Scientist: The problem at this site is how to cover a largely greasy helical surface that is dotted with charged side chains. The target is an archaeal DUF86 domain-containing protein: MNDEIASKLEHLREYVTILKGYQHHQIEELQTDHTLKGAIERYLEVALECTIDIGEMIISREKLKRPESYQEVFLILGEQGILPKNFAILNSRL

The starting design is a helical minibinder: MSLEEEIEEALEEAEEAVEVAEEMAEEGFSPKDILQLAIYVVMNLIIVLLILLSKASGLSEEEIKKILKKEKKENKKGKEFLKKMKKKLKQ

Computed backbone of the complex, before any changes:
Amino acid sequence: MNDEIASKLEHLREYVTILKGYQHHQIEELQTDHTLKGAIERYLEVALECTIDIGEMIISREKLKRPESYQEVFLILGEQGILPKNFAILNSRL
Amino acid sequence: MSLEEEIEEALEEAEEAVEVAEEMAEEGFSPKDILQLAIYVVMNLIIVLLILLSKASGLSEEEIKKILKKEKKENKKGKEFLKKMKKKLKQ
């Protein structure tokens, strides 16, 4: 499990590094360059997916109900007391 | 603080948080603690996106900073957790 978690964290770090590379652009360039904006949005999506995957690994290890959606991952973990309430912020943004 | 500096700060926090999460995984920390830190990474990335979307929507810098203040308040627990985990890694 920790080896799989470490693999997801490596991908998450890669996405953060890529997003940091974009910080050299001015905000005005991001407003007019739809390819650049789309790339930033996509890397946020894949970063969120890495986090959800770790949550699914915890659910599987704890032998909890299999989630049917990304939102249910955080709901199950919150109901079991595994994660604090502030995960509701991430759920609302999905 | 400028919006560009806010973006830079959020990305630096995200980078630090993911590095600490990787060390926690290598040291065999609980997956639940690792997940909490990974969420803090994503919360900082959401701040970046909020700044970009708010600017594109024509909000003033003052209005954007009000939104950021609220988001930073929610993010404060993650920052405290990051500090806690960094201390545990030194032990």
């Amino acid at each position: 499990m920790n080896d799989e978690i470490a693999s997801k964290l490596e991908h998450l770090r890669e996405y953060v590094t890529i997003l940091k590379g974009y910080q050299h652009h001015q905000i005005e360039e991001l407003q007019t360059d739809h390819t650049l904006k789309g790339a930033i949005e996509r890397y946020l999506e894949v970063a969120l997916e890495c986090t959800i995957d770790i949550g699914e690994m915890i659910i599987s290890r704890e032998k909890l109900k299999r989630p049917e959606s990304y939102q249910e991952v955080f709901l199950i973990l919150g109901e079991q007391g595994i994660l604090p309430k502030n995960f509701a912020i991430l759920n609302s943004r999905l | 603080m400028s919006l560009e500096e806010e973006i830079e700060e959020a990305l630096e926090e995200a980078e630090e948080a993911v590095e600490v999460a990787e060390e926690m995984a290598e040291e065999g920390f609980s997956p639940k603690d690792i997940l909490q830190l990974a969420i803090y990474v994503v919360m900082n990335l959401i701040i970046v996106l909020l700044i970009l979307l708010s600017k594109a929507s024509g909000l003033s810098e003052e209005e954007i900073k009000k939104i950021l203040k609220k988001e930073k308040k929610e993010n404060k627990k993650g920052k405290e957790f990051l500090k806690k985990m960094k201390k545990k890694l030194k032990q």

Colleague: Its first two helices lie against that surface. All structures and binding effects here are model predictions, so experiments might disagree.

Scientist: The first trial changes binder leucine 53 to arginine. Leu53, in the second helix, only grazes target Lys37 and Glu41. If I can only afford variants that improve binding, does this qualify?

Colleague: It qualifies; predicted binding rises greatly, and this becomes the running best. Arg53 forms a salt bridge with target Glu41 and a hydrogen bond to the backbone of target Arg93. Its long, positive side chain probably reaches polar partners that leucine cannot use.

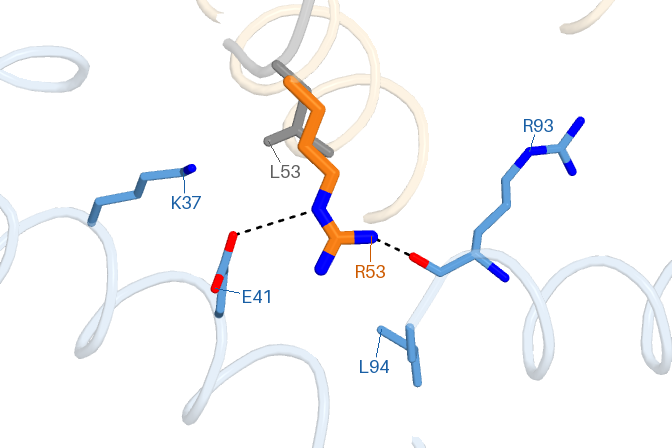
Binder leucine 53 to arginine near target Lys37, Glu41 and Arg93, with the old side chain gray, the new orange and target residues blue. These views use one predicted model apiece and draw its polar contacts as dashes; the text counts only contacts that most of the models share.

Scientist: Next door, isoleucine 51 to valine comes with leucine 52 to alanine. Ile51 brushes target Ile27, and Leu52 rests on target Leu30 and Ile40. How does this compare with the running best?

Colleague: It is predicted to bind better, so both substitutions carry forward alongside Arg53. Val51 settles against Ile27, Ala52 keeps the leucine's partners, and binder Lys55 and Ala56 gain contact with target Leu30 and Lys37, respectively. Smaller side chains may let the helix sit closer, though neither substitution can be credited alone.

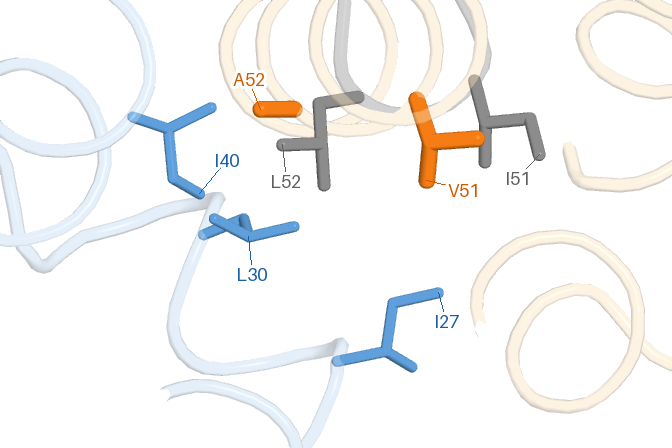
Binder isoleucine 51 to valine and leucine 52 to alanine, with target Ile27, Leu30 and Ile40.

Scientist: Earlier in that helix, take isoleucine 34 to valine with glutamine 36 to methionine. Ile34 lies against target Ile5 and Leu9; Gln36 hardly reaches target Leu83 and Pro84. Is the binder worse?

Colleague: No, it should bind about the same. Met36 meets Pro84, while Val34 keeps only Leu9. Neither is retained.

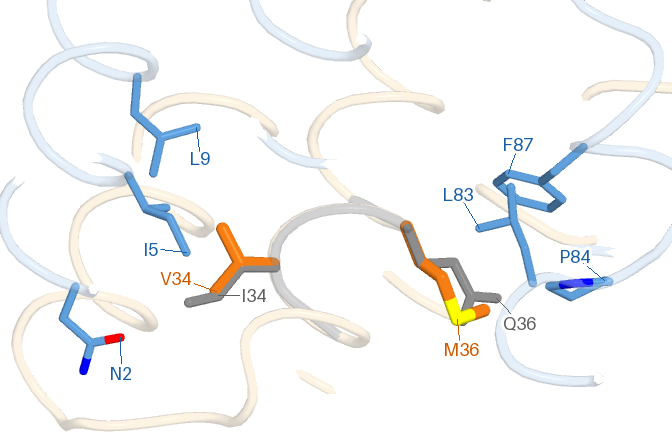
Binder isoleucine 34 to valine and glutamine 36 to methionine, with target Ile5, Leu9, Leu83 and Pro84.

Scientist: Would changing arginine 53 to leucine hurt? Arg53 engages target Glu41 and the Arg93 backbone.

Colleague: Yes, it's predicted to hurt badly. Leucine leans on target Lys37 but makes neither polar interaction, which likely explains the drop. Arg53 stays.

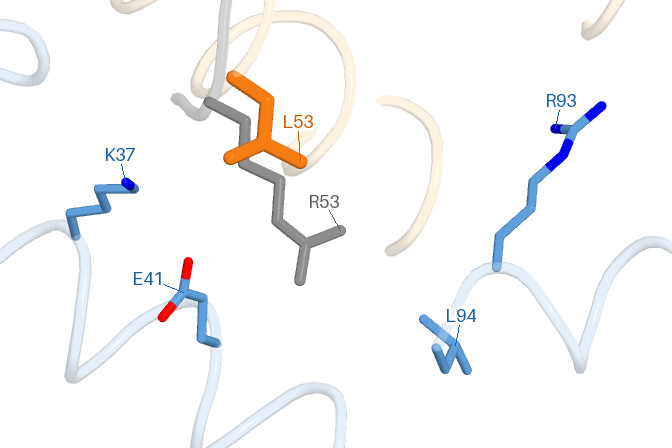
Binder arginine 53 to leucine, with target Lys37, Glu41 and Arg93.

Scientist: In the second helix, lysine 32 to valine accompanies alanine 38 to glycine. Lys32 contacts target Ile58 and Ile82; Ala38 skims target Leu9, Leu12 and Thr51. Does this qualify as an improvement?

Colleague: It doesn't; predicted binding is flat. Val32 keeps the same partners, and Gly38 remains marginal. Lysine's hydrocarbon stem may already do what valine offers.

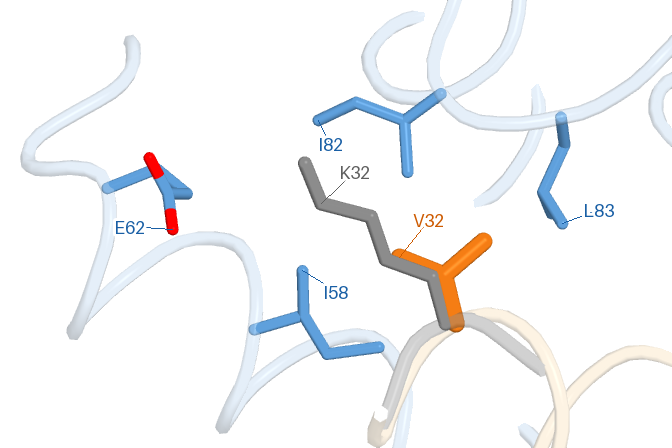
Binder lysine 32 to valine, with target Ile58 and Ile82.

Scientist: How does isoleucine 34 to valine compare on its own? Ile34 covers target Ile5 and Leu9.

Colleague: It binds comparably in the model. Contact with Ile5 goes, as does a backbone hydrogen bond from binder Phe29 to target Asn2, so both appear dispensable.

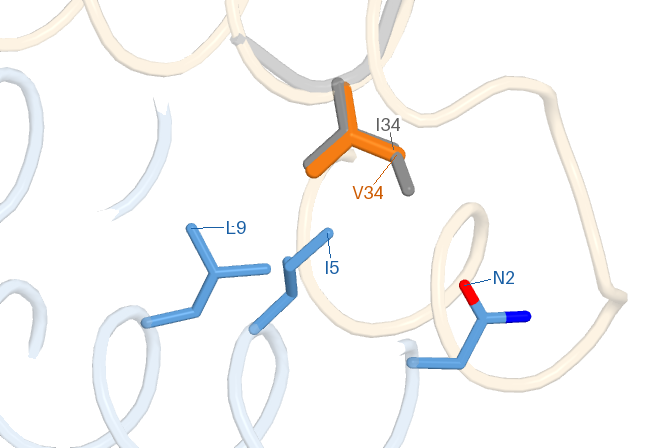
Binder isoleucine 34 to valine, with target Asn2, Ile5 and Leu9.

Scientist: Consider alanine 25 to leucine with methionine 43 to glutamine. Ala25, in the first helix, touches target Ala6 and makes a backbone hydrogen bond with Asn2. Met43, in the second, grazes target Phe87 and Leu90. Is binding worse?

Colleague: No, it's predicted to be about the same. Leu25 spreads across target Asn2, Ile5, Ala6 and Leu9, but the hydrogen bond disappears. Gln43 only brushes Phe87.

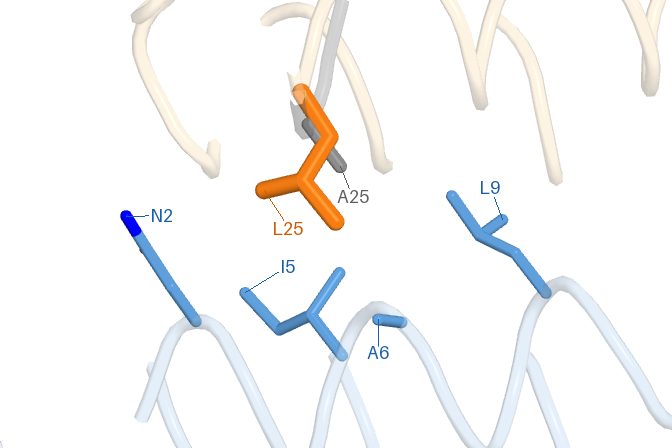
Binder alanine 25 to leucine, with target Asn2, Ile5, Ala6 and Leu9.

Scientist: Would arginine 53 to valine hurt, with Arg53 bonded to target Glu41 and the Arg93 backbone?

Colleague: Yes, the predicted loss is large. Val53 finds no stable contact with the target. Like leucine, it probably lacks the reach, charge and hydrogen-bond donors that suit this spot.

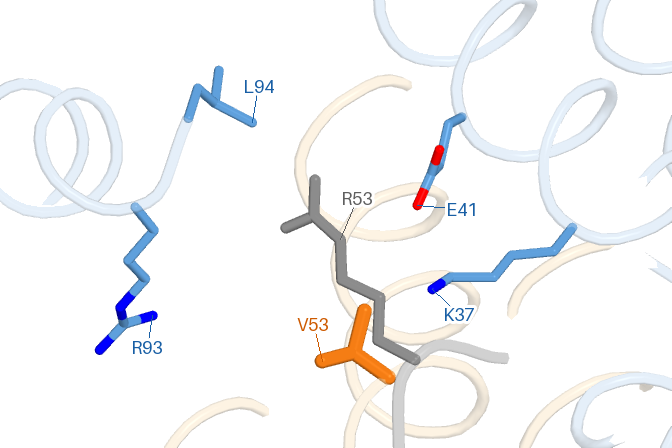
Binder arginine 53 to valine, with target Lys37, Glu41 and Arg93.

Scientist: Does alanine 56 to serine earn a place in my budget? Ala56, late in the second helix, touches target Lys37.

Colleague: It doesn't; computed binding is level. Ser56 keeps that contact, and its hydroxyl apparently finds no useful partner.

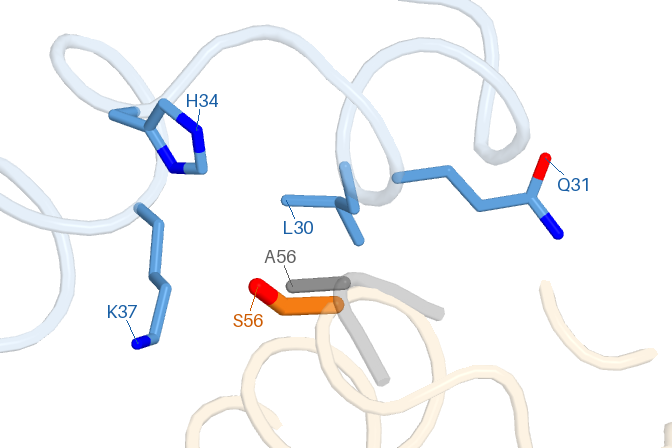
Binder alanine 56 to serine, with target Leu30, Gln31 and Lys37.

Scientist: Now glutamate 22 to glutamine, with lysine 55 to valine. Glu22, in the first helix, touches target Leu9 and forms a salt bridge with Arg13. Lys55, in the second, lies on target Ile27 and Leu30. How does the pair compare?

Colleague: Predicted binding is comparable. Gln22 hydrogen-bonds to Arg13, and binder Glu19 takes over the salt bridge, perhaps compensating. Val55 keeps the lysine's partners and adds target Gln31, including a backbone hydrogen bond.

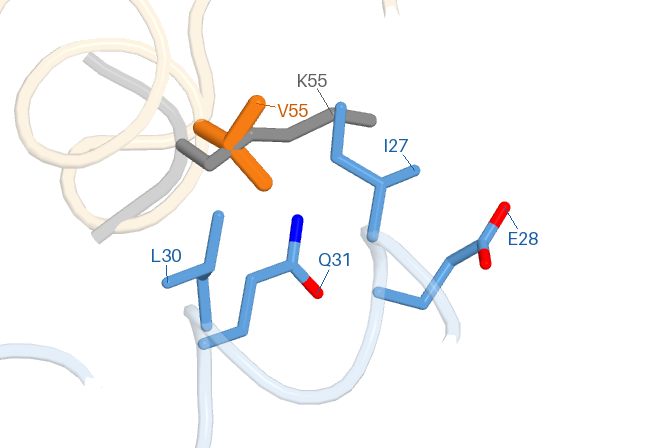
Binder lysine 55 to valine, with target Ile27, Leu30 and Gln31.

Scientist: Is the binder worse after alanine 25 to leucine alone? Ala25 meets target Asn2 and Ala6.

Colleague: No, it should bind much the same. Leu25 again adds target Ile5 and Leu9, while the backbone hydrogen bonds to Asn2 vanish. Extra packing may simply offset that loss.

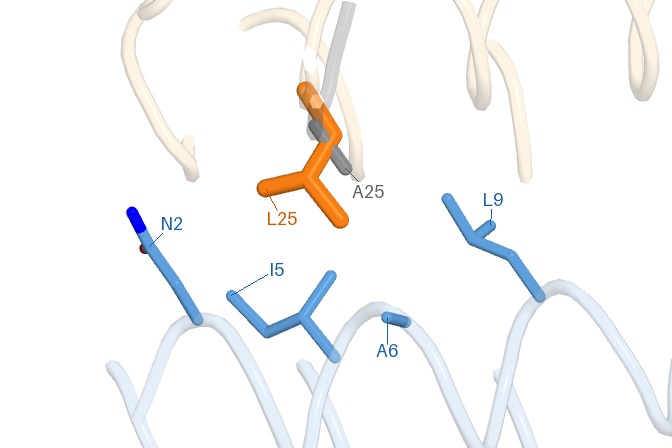
Binder alanine 25 to leucine, with target Asn2, Ile5, Ala6 and Leu9.

Scientist: Would phenylalanine 29 to tryptophan with leucine 49 to aspartate hurt? Phe29, in a loop, makes a backbone hydrogen bond with target Asn2. Leu49, in the second helix, contacts target Glu41 and Leu44.

Colleague: No, the model suggests no real effect. Trp29 keeps the hydrogen bond. Asp49 still touches Leu44 but puts a negative charge near Glu41, and the contacts don't explain why that is tolerated.

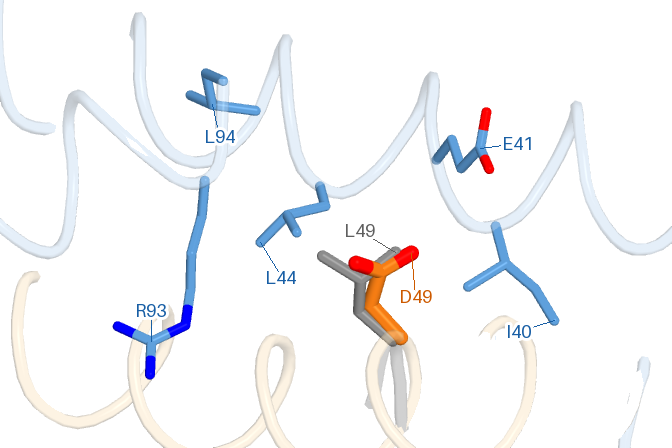
Binder leucine 49 to aspartate, with target Ile40, Glu41 and Leu44.

Scientist: What about isoleucine 34 to valine with lysine 55 to valine? Ile34 touches target Ile5 and Leu9, and Lys55 target Ile27 and Leu30. Does that make the cut?

Colleague: It doesn't; expected binding is flat. Val34 gives up Ile5, and Val55 adds a backbone hydrogen bond with target Gln31.

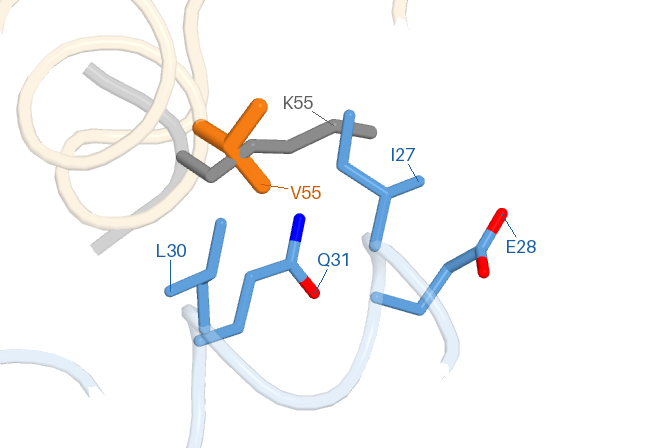
Binder lysine 55 to valine, with target Ile27, Leu30 and Gln31.

Scientist: How does lysine 55 to valine alone compare, replacing the side chain over target Ile27 and Leu30?

Colleague: It is predicted to bind comparably. Both contacts persist and the Gln31 hydrogen bond appears again. This position seems to work through its hydrocarbon, with no need for charge.

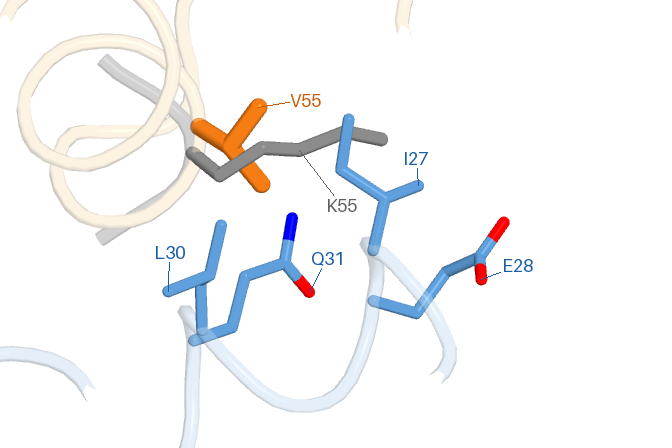
Binder lysine 55 to valine, with target Ile27, Leu30 and Gln31.

Scientist: Take valine 18 to leucine with isoleucine 46 to valine. Val18, in the first helix, contacts target Leu12 and Arg13; Ile46, in the second, contacts target Leu44, Leu90 and Arg93. Is this a worse binder?

Colleague: No, it's about the same in the prediction. Leu18 extends to target Leu9 and Val16, while Val46 merely skims Leu44. A gain and a loss could be cancelling.

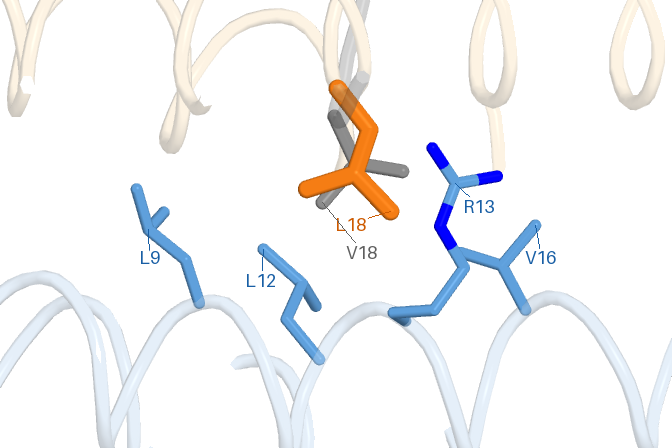
Binder valine 18 to leucine, with target Leu9, Leu12, Arg13 and Val16.

Scientist: Would leucine 49 to tyrosine with alanine 52 to aspartate hurt? Leu49 rests on target Glu41 and Leu44, and Ala52 on target Leu30 and Ile40.

Colleague: Yes, it's predicted to hurt. Tyr49 adds Ile40, but Asp52 loses Leu30 and only grazes target Leu36, Lys37 and Ile40. A charge facing that greasy patch is a plausible cause, though tyrosine's bulk could also contribute.

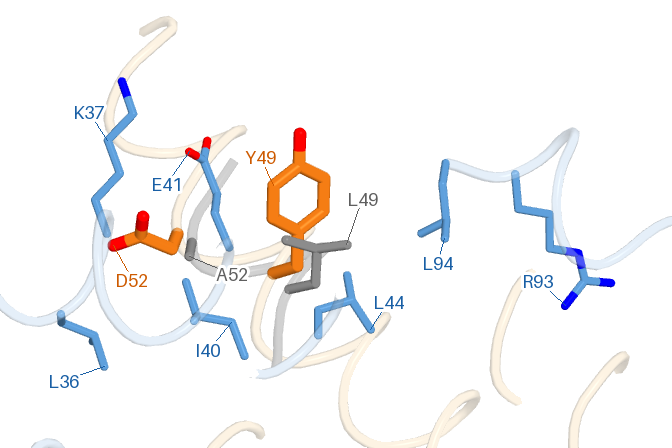
Binder leucine 49 to tyrosine and alanine 52 to aspartate, with target Lys37, Ile40, Glu41 and Leu44.

Scientist: Which design is best overall?

Colleague: The one carrying Val51, Ala52 and Arg53, predicted to bind far better than the start: MSLEEEIEEALEEAEEAVEVAEEMAEEGFSPKDILQLAIYVVMNLIIVLLVARSKASGLSEEEIKKILKKEKKENKKGKEFLKKMKKKLKQ

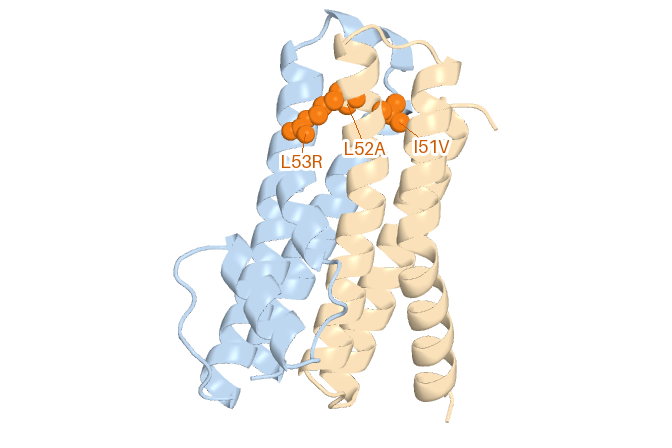
The final complex, with the target pale blue, the binder pale orange and side chains that differ from the start as orange spheres.

Scientist: So what does this target want from a binder?

Colleague: Above all, the predictions favor arginine at binder position 53, reaching target Glu41 and the Arg93 backbone. They also favor small nonpolar residues together at 51 and 52, facing target Ile27, Leu30 and Ile40.

Beyond those, the modelled interface rests on hydrophobic binder residues such as Leu11, Leu35, Ile39, Val42 and Leu45, with salt bridges from binder glutamates to target Arg13, Lys20 and Arg93. Most of these go unvaried, so their individual worth is unknown. Positions 25, 34, 55 and 56 accept the alternatives tried without predicted gain. The predictions argue against leucine or valine at 53, and against combining tyrosine at 49 with aspartate at 52.